# Minibinder replacements against a CNP1-like protein

The target was a CNP1-like family protein from Paludibacterium.

Target sequence: MHLKLFVTALACGLLAQTTLANPSKAGYKPINNQQYAFEDLGPWKEGDVTVPSYPDKPDWVGFFVPLKTNYQFFVDSKTLSIGQDGVVRFVLRVVSPSGAENVSYEGIRCQSKESRSYAFGDTLGKKWYESTRAIWKRLSGDDTTRERLAEDLCTDDWHVPTDAPQALMLLKKSPWR

Starting binder sequence: MKKTFTIEIKGEKVTATLYKNAIYLPYDDQFFVFDVPEDALEGLDDEEKQKKIKKEIEKRLSQ

All structures and changes in binding described here were computed, not observed in an experiment.

## Round 1: Tyr24Met

Replacing the binder's Tyr24 with methionine reduced predicted binding. The tyrosine, on strand 3, had rested against target Leu124, whereas the variant could not be placed reliably on the target. A broad, rigid ring may cover that leucine better than a flexible chain does. The starting design remained the parent.

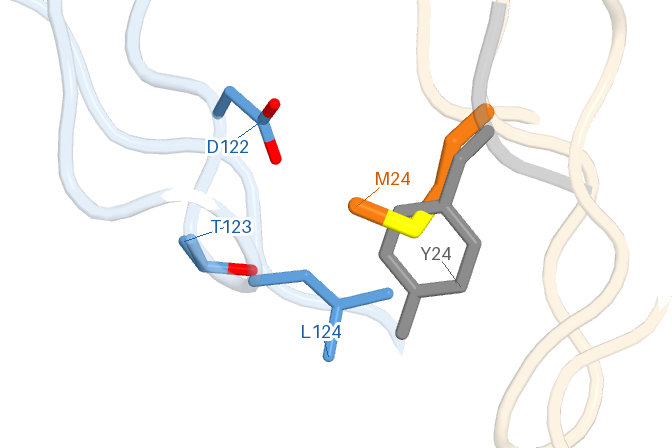
Tyr24Met near target Asp122, Thr123 and Leu124, with the old side chain in gray, the new one in orange and target residues in blue. In every panel, a dashed line is a polar contact in that particular model; only those that persist from model to model count as bonds in the text.

## Round 2: Asp29Ala and Asp35Tyr

Predicted binding was reduced by Asp29Ala with Asp35Tyr. Binder loop residue Asp29 had hydrogen-bonded to target Thr132 and formed a salt bridge with Arg133, while Asp35, on strand 4, had hydrogen-bonded to target Ser96 and Ser98. The variant's position was uncertain, and losing either carboxylate could have been responsible.

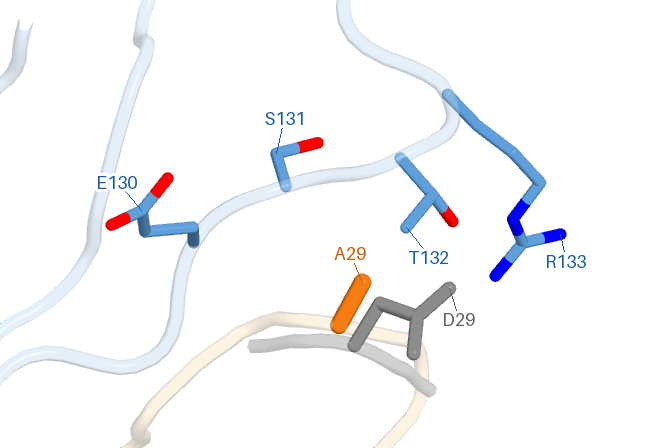
Asp29Ala overlaid on the parent's pose, near target Ser131, Thr132 and Arg133.

## Round 3: Tyr19Trp and Asp29Leu

Tyr19Trp and Asp29Leu together sharply reduced predicted binding, leaving no dependable model of the complex. Binder Tyr19, on strand 2, had lain against target Leu124, where tryptophan may be too bulky. Leucine at 29 could supply neither the side-chain hydrogen bond to target Thr132 nor the charge that complemented Arg133.

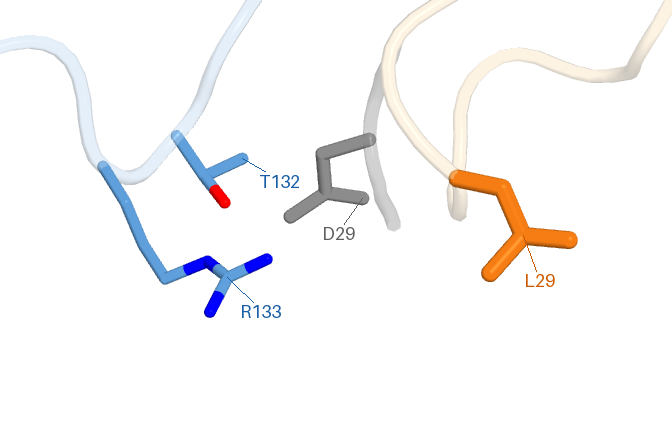
Asp29Leu overlaid on the parent's pose, beside target Thr132 and Arg133.

## Round 4: Tyr19Phe and Pro26Val

Combining Tyr19Phe with Pro26Val greatly reduced predicted binding. Phenylalanine kept the ring that had met target Leu124 but lacked the hydroxyl. Valine removed the strand 3 proline that had touched target Tyr129 and restrained the binder's backbone. No reliable pose emerged, and the two effects could not be separated.

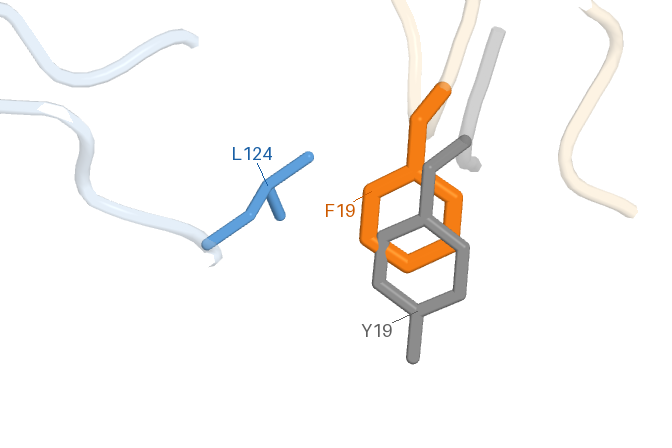
Tyr19Phe beside target Leu124.

## Round 5: Pro26Asp and Val33Ile

With Pro26Asp and Val33Ile, predicted binding was strongly reduced. Aspartate put a charge where proline had met target Tyr129. Binder Val33, on strand 4, had fitted against target Glu101 and Asn102, with a backbone hydrogen bond to the latter. Isoleucine may have crowded this site, but the placement was too uncertain to tell.

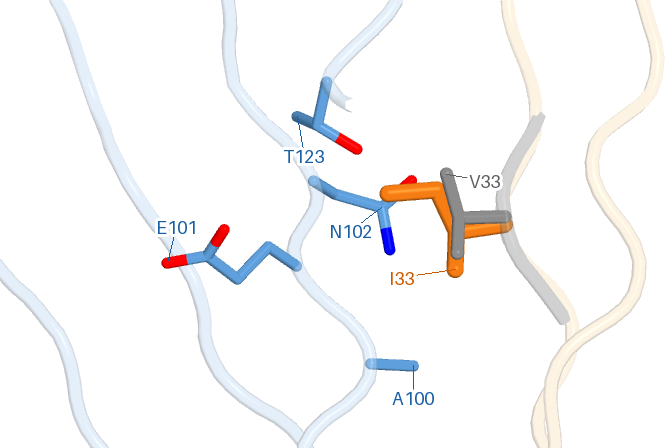
Val33Ile overlaid on the parent's pose, near target Ala100, Glu101 and Asn102.

## Round 6: Phe31Arg and Glu38Pro

The pair Phe31Arg and Glu38Pro reduced predicted binding by a wide margin, and the binder found no settled position. Its Phe31, on strand 4, had covered target Phe120, Gly121, Asp122 and Tyr129, a partly aromatic patch that may suit a charged side chain poorly. Binder Glu38 had no consistent target contact, although proline could have altered its loop.

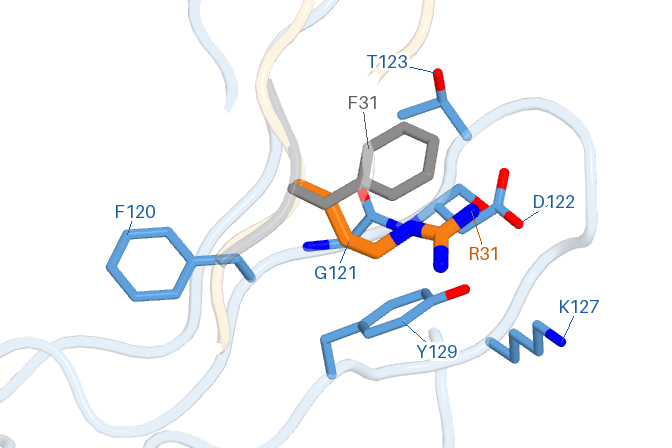
Phe31Arg overlaid on the parent's pose, near target Phe120, Gly121, Asp122 and Tyr129.

## Round 7: Gln30Met and Phe31Trp

Gln30Met with Phe31Trp caused a large reduction in predicted binding. Both original strand 4 residues had contacted target Phe120, and the variant's arrangement was unresolved. Tryptophan may have been too large for the space by target Phe120 and Tyr129, though the loss of the polar glutamine could also have contributed.

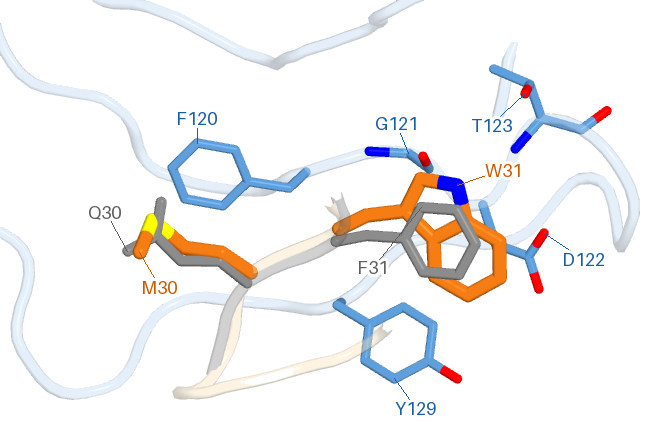
Phe31Trp and Gln30Met overlaid on the parent's pose, near target Phe120, Gly121 and Tyr129.

## Round 8: Tyr19Leu and Gln30Phe

Predicted binding was much reduced after Tyr19Leu and Gln30Phe. The first removed a ring from beside target Leu124, and the second introduced one where glutamine had met target Phe120. Although both pairings were plausible hydrophobic matches, no trustworthy complex resulted, suggesting that shape or polarity also mattered.

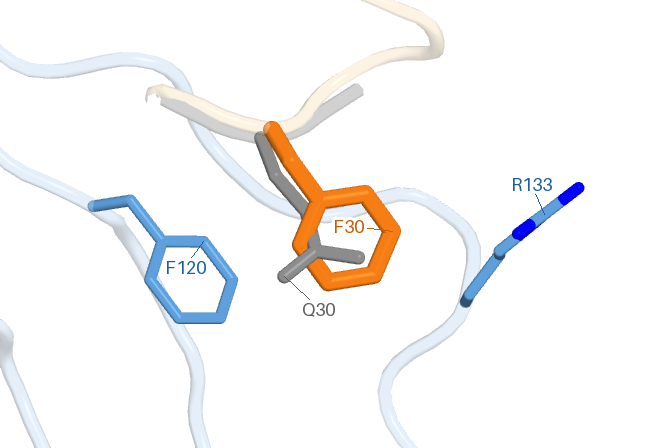
Gln30Phe near target Phe120 and Arg133.

## Round 9: Phe31Met

Phe31Met improved predicted binding. Methionine kept the contacts with target Phe120 and Tyr129, gave up those with Gly121 and Asp122, and made a backbone hydrogen bond to Asn102. Elsewhere in the binder, Val33 lost its backbone bond to that asparagine and Gln30 eased away from target Phe120. Binder Asp29 gained close contact with target Ser131 and hydrogen bonds to Ser131 and the Thr132 backbone.

A slimmer, flexible hydrophobic side chain may have let the strand and its preceding loop settle more favorably. This variant became the parent.

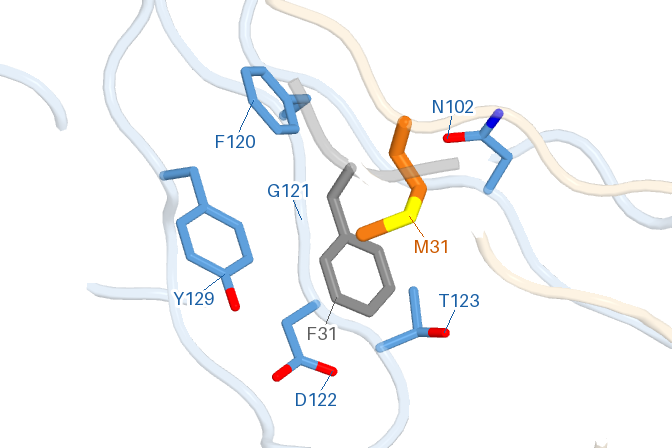
Phe31Met near target Asn102, Phe120 and Tyr129.

## Round 10: Tyr24Ile and Asp29Gln

Introducing Tyr24Ile and Asp29Gln markedly reduced predicted binding and left the pose in doubt. Isoleucine removed a ring from beside target Leu124. In the parent, Asp29 had hydrogen-bonded to target Ser131 and Thr132 and to the backbone from Thr132 to Ala134. Glutamine, being longer and neutral, probably matched that loop less well, although its effect was not isolated.

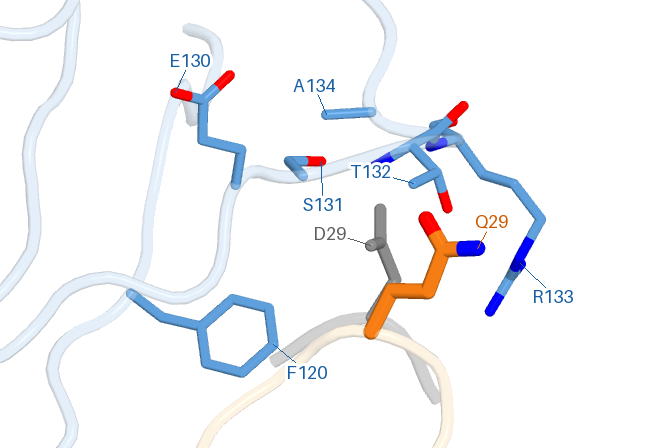
Asp29Gln overlaid on the parent's pose, near target Ser131, Thr132, Arg133 and Ala134.

## Round 11: Thr17Ile and Asp28Thr

Thr17Ile plus Asp28Thr severely reduced predicted binding, with no clear placement of the binder. Its Thr17, on strand 2, had only grazed target Leu124, whereas loop residue Asp28 had formed a salt bridge with target Arg133. Losing that charge pairing was a plausible cause, but the isoleucine could not be ruled out.

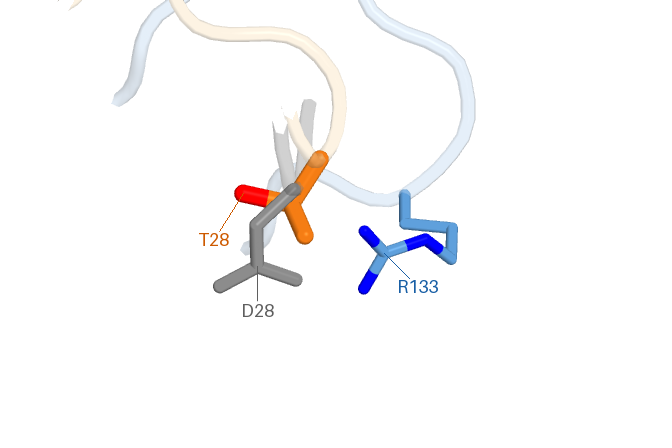
Asp28Thr overlaid on the parent's pose, beside target Arg133.

## Round 12: Arg60Tyr

Arg60Tyr reduced predicted binding. Neither residue at this position in the binder's helix made lasting contact with the target. The binder nevertheless shifted, and its Asp35 lost a hydrogen bond to the backbone of target Ser98, which suggests an indirect effect.

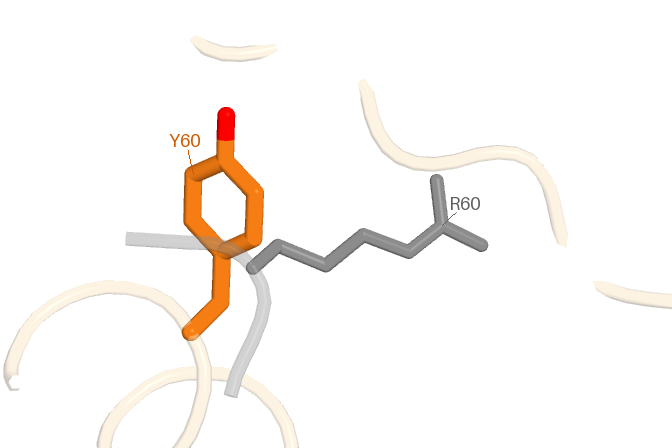
Arg60Tyr, with no target residue close enough to be drawn.

## Round 13: Gln30Glu

Predicted binding was essentially unchanged by Gln30Glu. The two side chains are similar in size, and each only brushed target Phe120, so the added charge apparently had little to gain or disturb. The parent was retained.

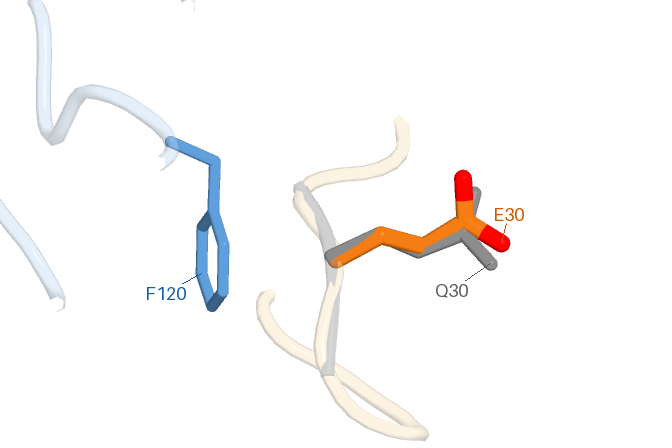
Gln30Glu beside target Phe120.

## Round 14: Lys20Ser and Met31Val

Lys20Ser with Met31Val substantially reduced predicted binding and yielded no reliable complex. Binder loop residue Lys20 had made only marginal contact with target Ser98. Short, branched valine may have failed to reach target Phe120 and Tyr129 as methionine had, though it was not tested alone.

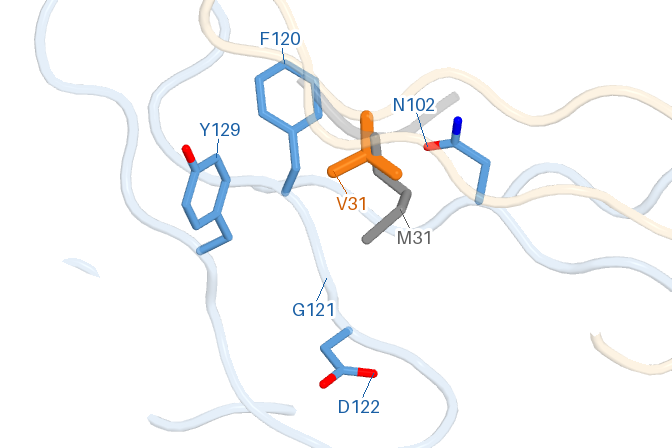
Met31Val near target Asn102, Phe120 and Tyr129.

## Round 15: Met31Arg and Asp46Glu

A steep reduction in predicted binding followed Met31Arg and Asp46Glu, and the pose was again uncertain. Asp46, in the binder's helix, had no regular target contact. As in round 6, arginine brought charge to the site by target Phe120 and Tyr129, making it the likelier cause.

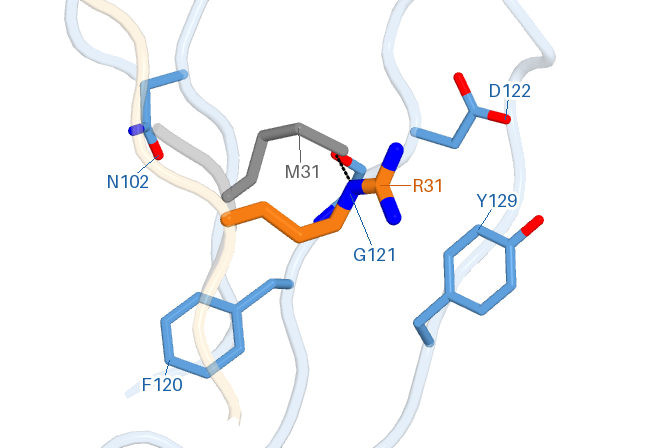
Met31Arg near target Phe120, Asp122 and Tyr129.

## Round 16: Lys10Asn and Asp39Glu

Together, Lys10Asn and Asp39Glu improved predicted binding. Both positions lay in binder loops and had no persistent contact with the target before or after, so the contacts did not explain the gain. Both replacements were carried into the new parent.

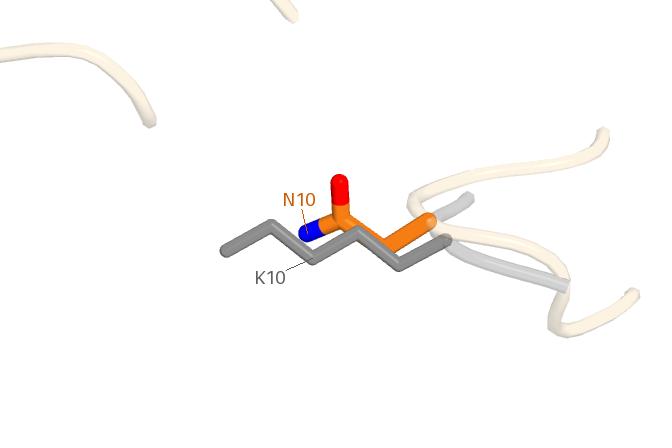
Lys10Asn, with no target residue close enough to be drawn.

## Round 17: Leu18Tyr and Gln30Glu

Predicted binding was improved by Leu18Tyr with Gln30Glu, and both were kept. Neither residue at binder position 18, on strand 2, engaged the target consistently, and position 30 still only skimmed target Phe120. The neutral result of Gln30Glu in round 13 pointed toward Leu18Tyr, but that was on an earlier parent, and the contacts offered no mechanism.

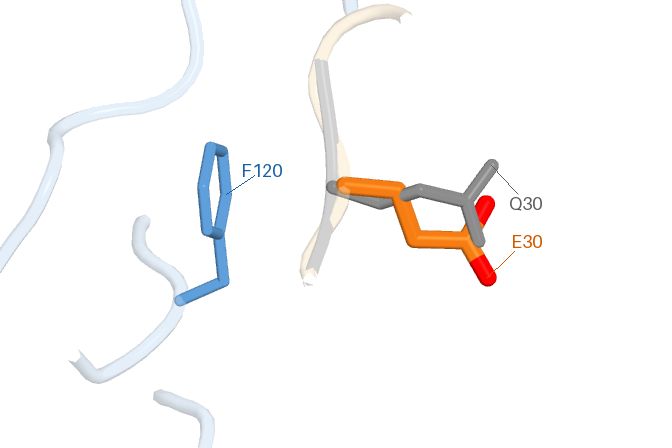
Gln30Glu next to target Phe120.

## The best design

The round 17 variant was the best overall, carrying Lys10Asn, Leu18Tyr, Gln30Glu, Phe31Met and Asp39Glu. Its predicted binding was greatly improved over the starting design, and its interface was modelled with confidence.

Final binder sequence: MKKTFTIEINGEKVTATYYKNAIYLPYDDEMFVFDVPEEALEGLDDEEKQKKIKKEIEKRLSQ

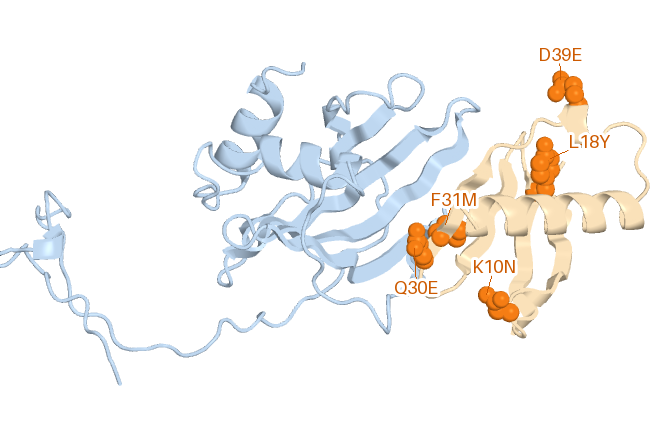
The final complex, with the target in pale blue, the binder in pale orange and side chains that differ from the start as orange spheres.

## What the predictions favored

The predictions favored a hydrophobic center flanked by aspartates. At binder position 31, flexible methionine was preferred to phenylalanine, lying against target Phe120 and Tyr129 while its backbone bonded to Asn102. Binder Val33 also rested on Asn102. Binder Tyr19 and Tyr24 covered target Leu124, with Tyr24 also reaching Ala100.

On one flank, binder Asp28 formed a salt bridge and a backbone hydrogen bond with target Arg133, and binder Asp29 hydrogen-bonded along the target loop from Ser131 to Ala134. On the other, binder Asp35 bonded to target Ser96 and Ser98. Short, acidic side chains appeared to suit both sites, while position 30 accepted glutamine or glutamate.

The results argued against methionine at 24 and tyrosine at 60, each tested alone. On the weaker evidence of paired replacements, the predictions also favored keeping Tyr19, Pro26, Val33 and the aspartates at 28, 29 and 35, and avoiding charged, very bulky or short branched side chains at 31.